# Minibinder edits against an HK97 gp10 family phage protein

The target is an HK97 gp10 family phage protein from *Methanobrevibacter* sp., possibly one domain of it.

Target sequence: MPVEITRNDTFTKKTDSSAYIKAMEDTVSEVSQKTMSECQSECPVRTGNLRDSHSVESDGMEATIRNSAEYWMYVVYGTSRMSANNYPQRAWNTIISQDMIGEIFKNKLKENGIDTE

Starting binder: MEPKLKIKMEQITFKFVDEDGNEKEVEALEISAKDSDGNELGFPIIDIDDPSTVYLAYKNKDEAKEVIKLLKKKFKGISDKQEVKIIN

Folding the sequences together gives this model.
């Protein structure tokens, strides 16, 4: 069956309300925090430095998960002697595969006075 | 270079044909992620009017196959309602 996505460059009048905007921003924040926690759970651990070097910042509709350990890239992408271990991708796939992201958004709507049932 | 995973939410119009052959158009929220190489990862699409309905979309067919396999095995309920699309 054909599927089509059209990207909107403006919000509809429904999603222009401060309650919807807040719910969307809070959803990004919670999703990104859960994804960072999953990264910590899935990363390799020897001393704990890689796990403890993760951080997350969210700003509006965007968030960034970082790791300050310089060897992070060798762990994720591998070397000639070490196989790649793309645990950040696995963490993201785990979070999006759980039946929680829609529920997170629904709960944020309720917190802002919008009932979707 | 600082390692990162960037997550972004955008509003989209999502058009599809349901199982009964009816054309549907929904306003939805897309939550996407990019790794430090700029590779787009799979992303959920949440129906704004019915957040219990979530679609998954993937740019890469090989990634989509692997995630669909995992979802069918692990999260039966979600997998039964989710549609996988390859974008670009």
């Amino acid at each position: 069956m054909p599927v089509e996505i059209t990207r909107n460059d403006t919000f509809t009048k429904k999603t222009d309300s401060s309650a919807y905007i807040k719910a969307m921003e809070d959803t990004v924040s919670e999703v990104s925090q859960k994804t960072m926690s999953e990264c910590q759970s899935e990363c390799p651990v020897r001393t704990g430095n890689l796990r403890d070097s993760h951080s997350v910042e969210s700003d509006g509709m965007e968030a960034t998960i970082r790791n300050s350990a310089e060897y992070w890239m060798y762990v994720v992408y591998g070397t000639s002697r070490m196989s790649a271990n793309n645990y950040p991708q696995r963490a993201w796939n785990t979070i999006i595969s759980q039946d929680m992201i829609g529920e997170i958004f629904k709960n944020k709507l309720k917190e802002n006075g919008i009932d979707t049932e | 270079m600082e390692p990162k995973l960037k997550i972004k939410m955008e509003q989209i119009t999502f058009k599809f044909v349901d199982e009964d052959g009816n054309e549907k158009e929904v306003e939805a929220l897309e939550i996407s992620a990019k790794d430090s190489d700029g590779n787009e990862l799979g992303f959920p699409i949440i129906d704004i009017d019915d957040p219990s309905t979530v679609y998954l979309a993937y740019k890469n067919k090989d990634e989509a196959k692997e995630v669909i396999k995992l979802l069918k095995k692990k999260f039966k309920g979600i997998s039964d309602k989710q549609e996988v699309k390859i974008i670009n």

Every structure and every outcome below was computed from models and their interface scores; none was measured in an experiment.

## The binder's first strand and the loop before it

The first design makes three edits to the starting binder, which serves as the reference: P3H, K4N and I12P (P3→H, K4→N, I12→P). It ranks worse, so the reference stays. Binder residue 3 gives up its backbone pairing with the target's N67 and its contact with W72, and H3 leans on T64 instead. N4 does gain backbone pairing with I65. At position 12, isoleucine rested against the target's I5 and R7, while proline only grazes them. Proline also lacks a backbone NH and often disturbs strands, which may contribute, but the three edits can't be separated.

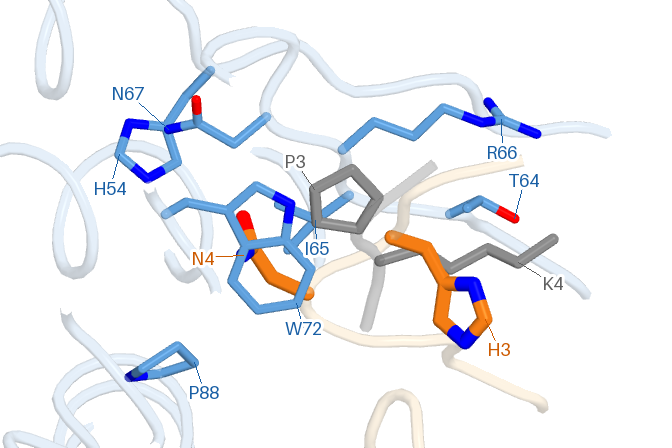
Close-up of P3H and K4N, with the old side chains gray, the new ones orange and the target's residues blue, including T64, I65, N67, W72 and P88. Throughout, dashed lines are the polar contacts of just the one model drawn; some don't hold up in repeat predictions, and the text doesn't count them.

Next come E2→D, E10→T and L56→M. This design is predicted to be tolerated, with no real change in rank, and the reference stays. D2 keeps the salt bridge to the target's R66, and M56 still rests against I96. Position 10 has only light contact either way. The likely reason is that charge is conserved at 2 and greasy character at 56.

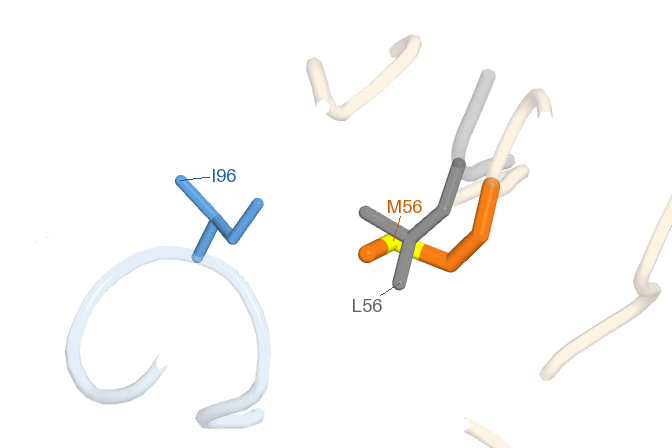
Close-up of L56M beside the target's I96.

The following design carries K4→E, I31→L and P44→A. It comes out ahead in the prediction and becomes the new reference. K4 had only touched the target's T64. E4 hydrogen-bonds to H54 and Y87, pairs through its backbone with I65, and lies against I65, N67, W72, Y87 and P88. L31 gains firm contact with V31 and I101, while A44 loses most of what P44 had on I96 and I101. A carboxylate suits a polar site like this one, so E4 is a plausible contributor, though the trio was never split.

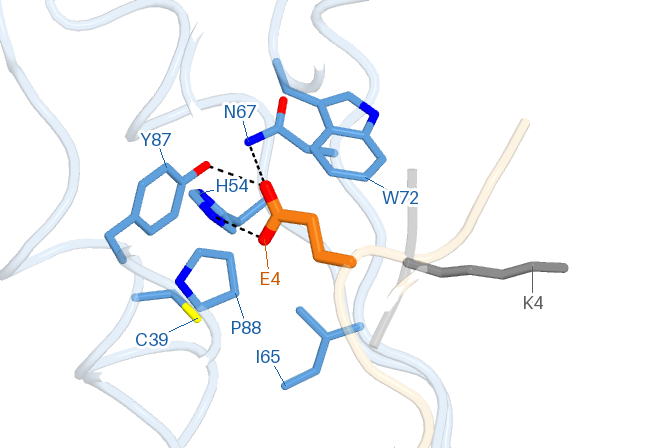
Close-up of K4E with the target's H54, I65, N67, W72, Y87 and P88.

## The last strand and the middle of the sheet

E83→D and I86→R are tried on that reference. The pair ranks about level, so neither edit is carried forward. D83 keeps E83's contact with the target's P2 and its backbone pairing with V3. R86 rests against I5 but sits near R7, a like charge. The binder's E10 picks up a salt bridge to R7 as E63 loses one, which may help explain the flat result.

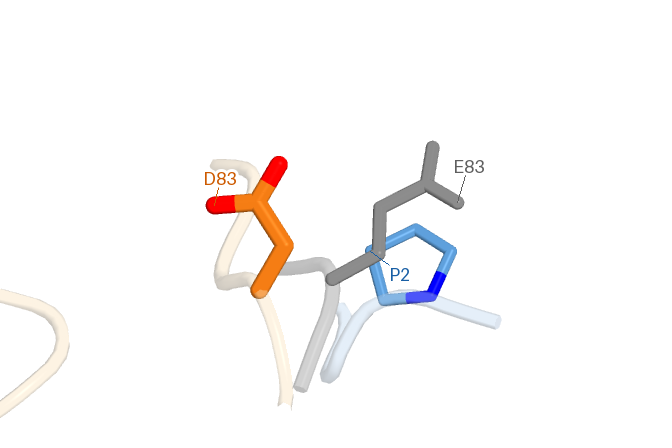
Close-up of E83D beside the target's P2.

Then L5→M, L29→R and I46→R go in together. The design falls behind in the prediction, and the reference holds. M5 keeps its backbone pairing with the target's I65 and even adds contacts with T35 and W92. R29 gains a salt bridge to D16 but loses F11 and F105, and R46 loses I101. A plausible inference is that arginine's charge is costly among these nonpolar residues.

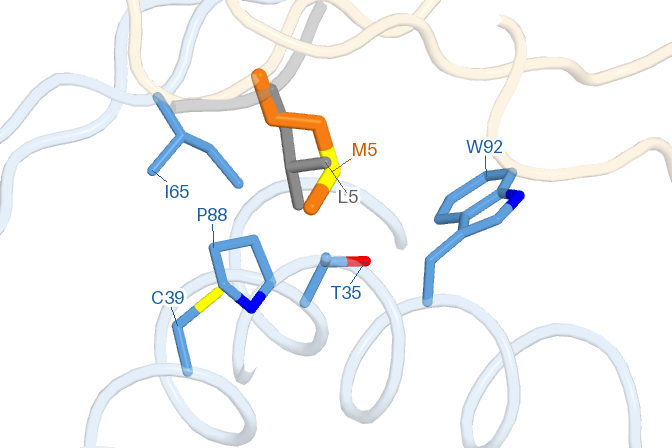
Close-up of L5M with the target's T35, I65, P88 and W92.

The next three edits are E23→I, E63→Q and K85→F. This design ranks better and is the new reference. Position 23 has no lasting contact with the target before or after. Q63 gives up E63's salt bridge to the target's R7, although the binder's E10 now makes one. At 85, lysine had paired through its backbone with V3 and I5; phenylalanine instead lays its side chain on V3. That greasy contact may help, but the edits arrived together.

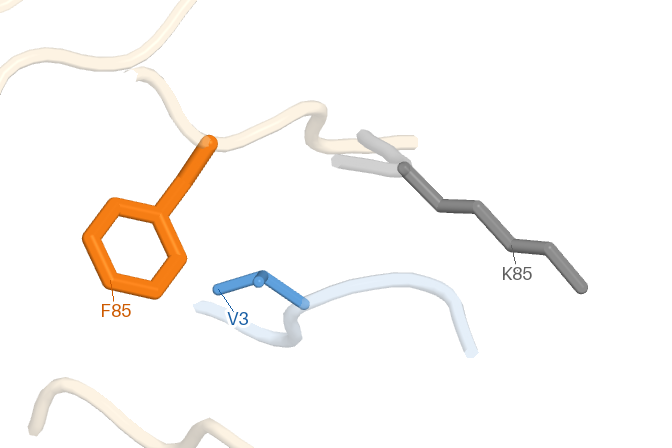
Close-up of K85F near the target's V3, with the old binder laid onto the new pose.

L41→I, P51→L and I87→A follow. The set is predicted to be damaging, and the reference stays. I41 holds the same target residues, Q89 and W92, as leucine did. L51 keeps F105, K106 and T116 and adds L109. A87, however, loses I87's side-chain contact with V3 and I5, keeping only a backbone pairing with I5. Alanine is probably too small to fill that spot, though this trial doesn't isolate it.

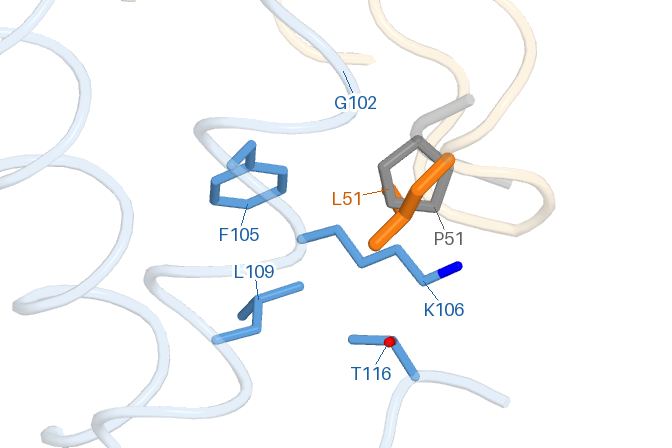
Close-up of P51L with the target's F105, K106, L109 and T116.

Now E2→D, P3→K and L29→M. The prediction barely moves, and the reference is kept. D2 forms a salt bridge with the target's R66 and pairs with N67, whereas E2 had little contact in this reference. K3 touches T64 but also sits close to R66, so attraction at 2 and repulsion at 3 may offset each other. M29 keeps leucine's contacts with M24 and F105.

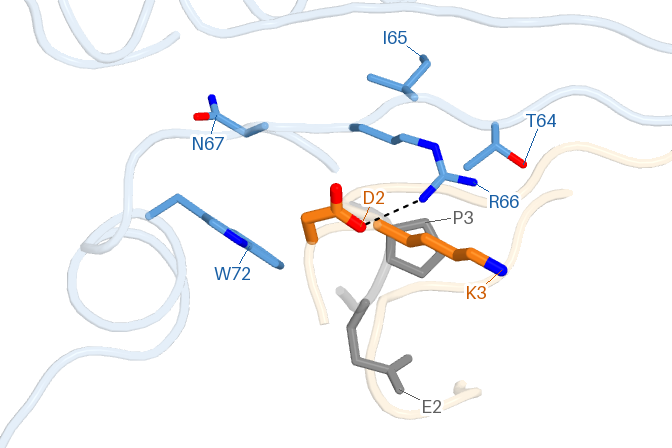
Close-up of E2D and P3K with the target's T64, R66, N67 and W72.

## The first strand again, and what surrounds it

E4→S, L31→P and L41→Q make up the next design. It ranks far worse, and the reference is unchanged. S4 loses E4's hydrogen bonds to the target's H54 and Y87 and its backbone pairing with I65, leaving only faint contacts. P31 loses V31 but keeps W92 and I101. Q41 keeps Q89 and W92 and adds a hydrogen bond to Q89. Serine is probably too short to replace glutamate here, but its share of the large drop is unknown.

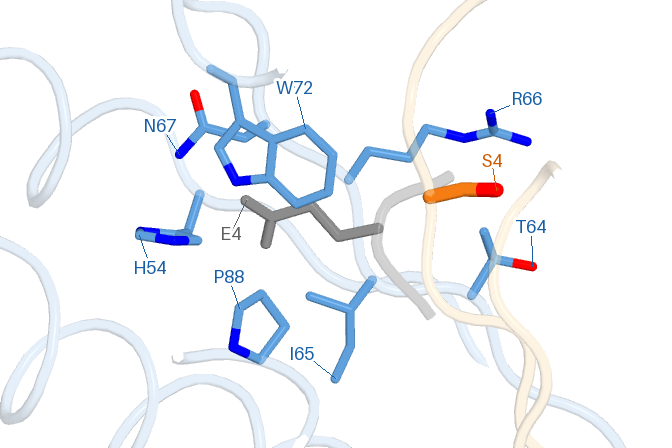
Close-up of E4S with the target's H54, I65, N67, W72 and P88.

Position 4 changes again in E4→N, I12→L and Y58→F. This time the design is predicted to be tolerated, at no gain, and isn't carried forward. N4 loses H54 and Y87, yet keeps the backbone pairing with the target's I65, and its side chain hydrogen-bonds to the backbone of N67. L12 keeps R7 but not I5, and F58 loses Y58's hydrogen bond to N93. Asparagine's ability to hydrogen-bond may soften the loss of glutamate.

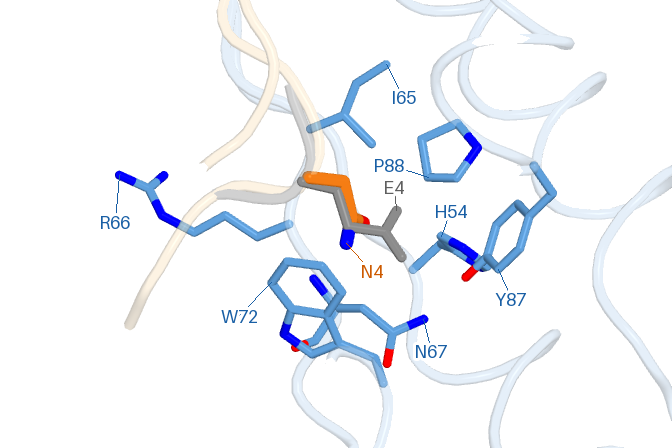
Close-up of E4N with the target's H54, I65, R66, N67, Y87 and P88.

With P3→K, I12→V and S52→D, the ranking is again essentially unchanged, and the reference remains. K3 swaps contact with the target's T64 for W72 and backbone pairing with N67. V12 still covers I5 and R7. D52 turns a hydrogen bond to K106 into a salt bridge, a sensible match of charge that brings no predicted gain in this company.

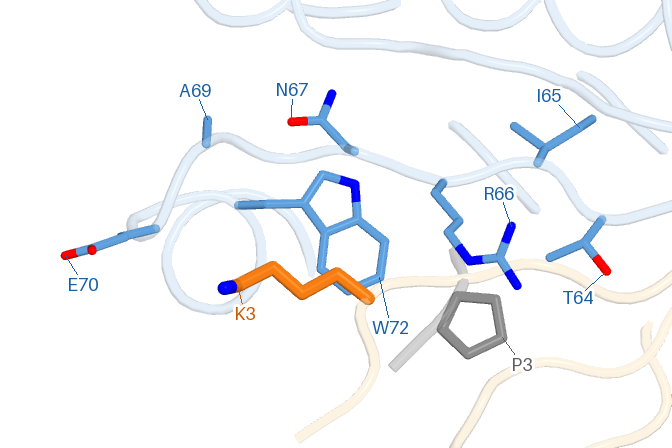
Close-up of P3K with the target's T64, R66, N67 and W72.

F16→Y and L29→I are paired next. They make no clear difference, so the reference stands. Residue 16 meets the target only lightly in either form. I29 keeps the contacts with the target's M24 and F105, as expected for a side chain of similar size and greasiness.

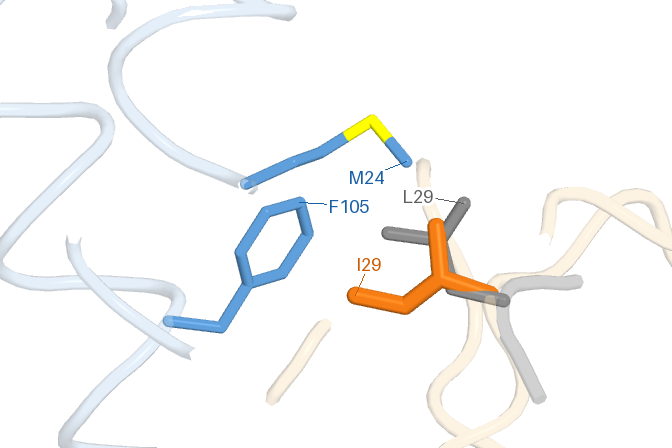
Close-up of L29I with the target's M24 and F105.

E4→D, K8→T and Y58→L come next. The design ranks worse, and the reference is retained. D4 makes a salt bridge with the target's R66 but loses H54, Y87 and the pairing with I65. T8 rests on E62, and L58 loses Y58's hydrogen bond to N93. Aspartate has glutamate's charge on a shorter side chain, so reach may matter at 4, with the other edits as possible contributors.

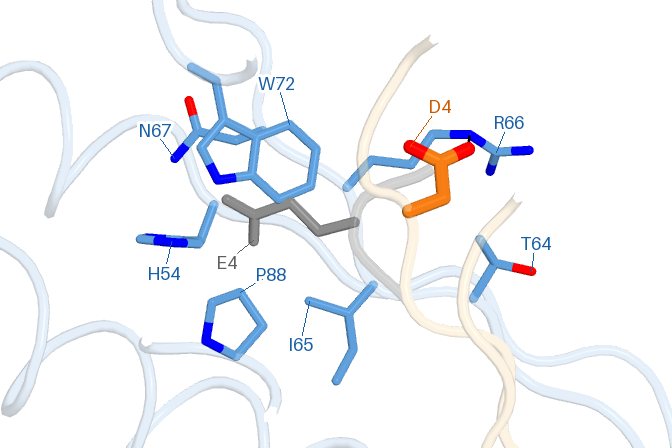
Close-up of E4D with the target's H54, T64, I65, R66 and W72.

## Nonpolar contacts and the outer loops

A33→M and L56→T form a pair. It comes out behind in the prediction and is dropped. M33 keeps the target's W92 and adds T35. T56 keeps I96 but loses S97. Meanwhile the unedited E4 loses its hydrogen bond to H54 and its pairing with I65. Added bulk at 33 could have shifted the strand, but the pair leaves this open.

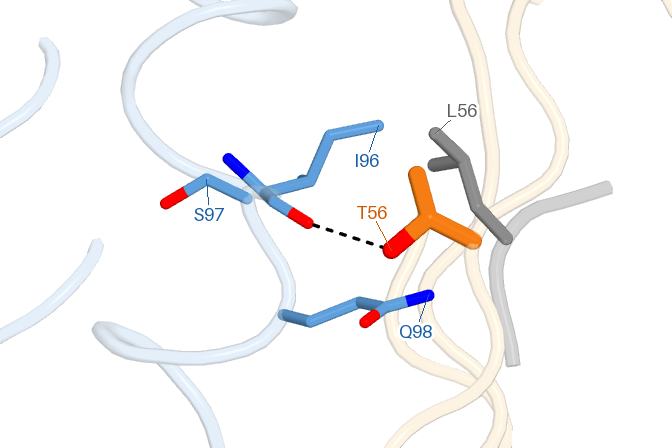
Close-up of L56T with the target's I96 and S97.

M1→Q, I45→V and I48→V are then combined. The result ranks worse, and the reference stays. Q1 keeps its backbone hydrogen bond to the target's R66 but loses S68. V45 loses a light touch on I5, while V48 keeps T15 and adds Y20. The unedited Y58 loses its hydrogen bond to N93. These modest shifts don't clearly explain the drop.

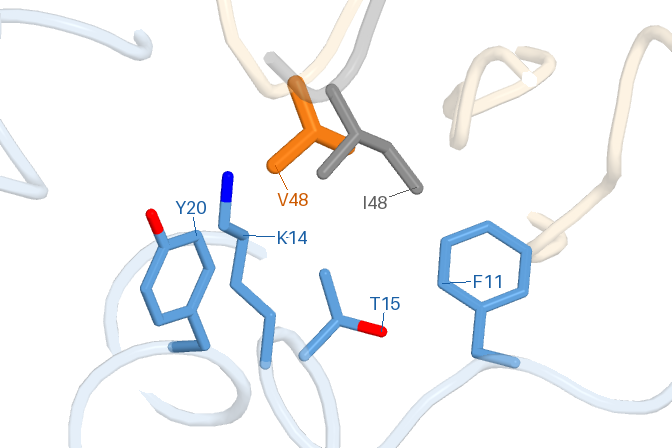
Close-up of I48V with the target's F11, K14, T15 and Y20.

Another trio is I12→V, S32→L and L41→F. It is predicted to be damaging and goes no further. V12 and F41 keep their predecessors' target contacts, and L32 only brushes R7 and W92. Yet E4 again loses H54 and its pairing with I65. Larger side chains at 32 or 41 may push the strand out of place; valine at 12 was tolerated in an earlier set.

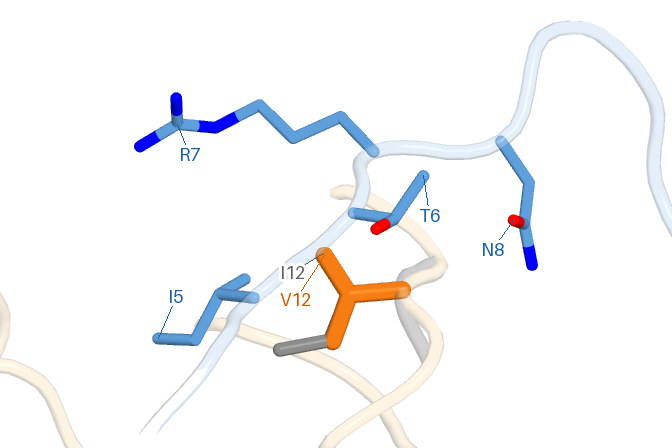
Close-up of I12V with the target's I5, T6 and R7.

D49→N and I86→L leave the ranking about where it was, and the reference is kept. N49 replaces the salt bridge to the target's K14 with a hydrogen bond, so polar contact survives without the charge. Residue 86 touches the target only lightly in both forms.

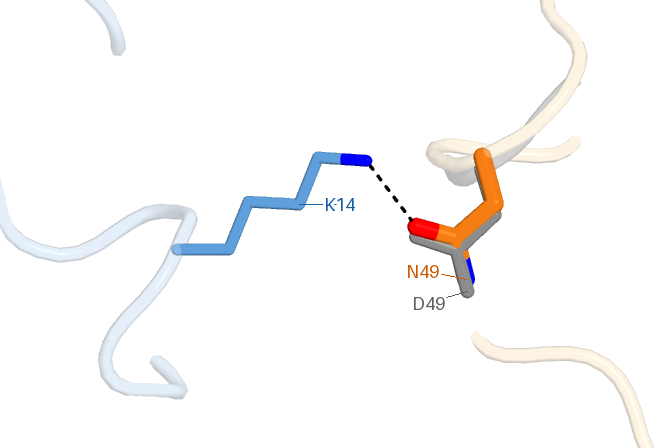
Close-up of D49N beside the target's K14.

The last design has K72→E and Q82→P. It ranks better and becomes the reference. Neither edit explains this through contacts: residue 72 has no lasting one with the target, and residue 82 only skims S97 before and after. The binder's K74 even loses salt bridges to the target's E38 and E42. Proline may stiffen the loop at 82, but that is a guess.

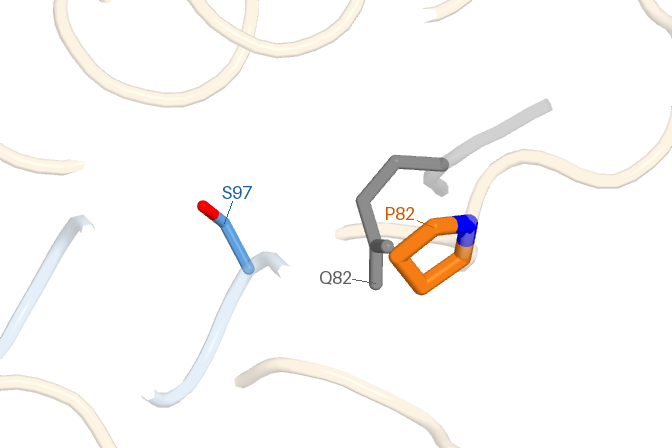
Close-up of Q82P beside the target's S97.

This last reference is the best design overall, and it ranks far better than the starting binder in the prediction. It carries K4E, E23I, I31L, P44A, E63Q, K72E, Q82P and K85F.

Final binder: MEPELKIKMEQITFKFVDEDGNIKEVEALELSAKDSDGNELGFAIIDIDDPSTVYLAYKNKDQAKEVIKLLEKKFKGISDKPEVFIIN

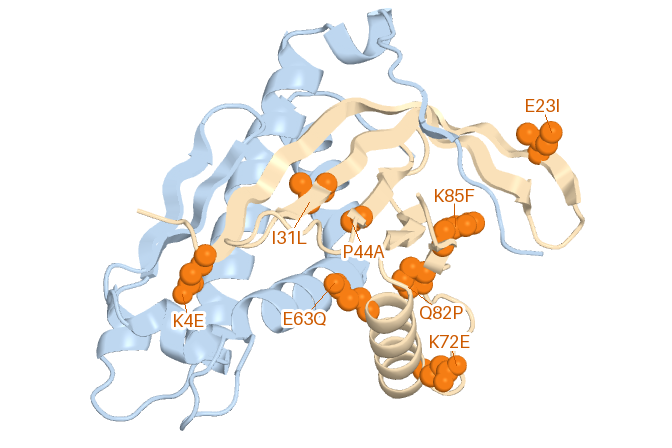
The whole final complex, with the target pale blue, the binder pale orange and the side chains that differ from the start shown as orange spheres.

## What this target wants from a binder

The predictions favor a first strand that pairs with the target's edge, with L5, I7 and M9 supplying nonpolar side chains. At position 4 they favor glutamate, which reaches H54, N67 and Y87 in the final model. Asparagine was tolerated there in one set, while serine and aspartate appeared only in sets that ranked worse.

Around the target's M24, W92, I96, I101 and F105, nonpolar residues look best at 29, 31, 33, 41, 46 and 56. Position 29 accepts leucine, methionine or isoleucine, and 56 accepts methionine. Leucine at 41 is the safe choice, since every replacement sat in a losing set, though never alone. Near the target's V3 and I5, phenylalanine at 85 and isoleucine at 87 fit the same pattern.

At the rim, an acid at 2 can meet R66, and an acid or asparagine at 49 can meet K14.

What to avoid is less certain, because the edits came in groups: arginine at 29 and 46, proline within strands at 12 and 31, and alanine at 87. Nor do contacts tell the whole story, as the last improvement shows.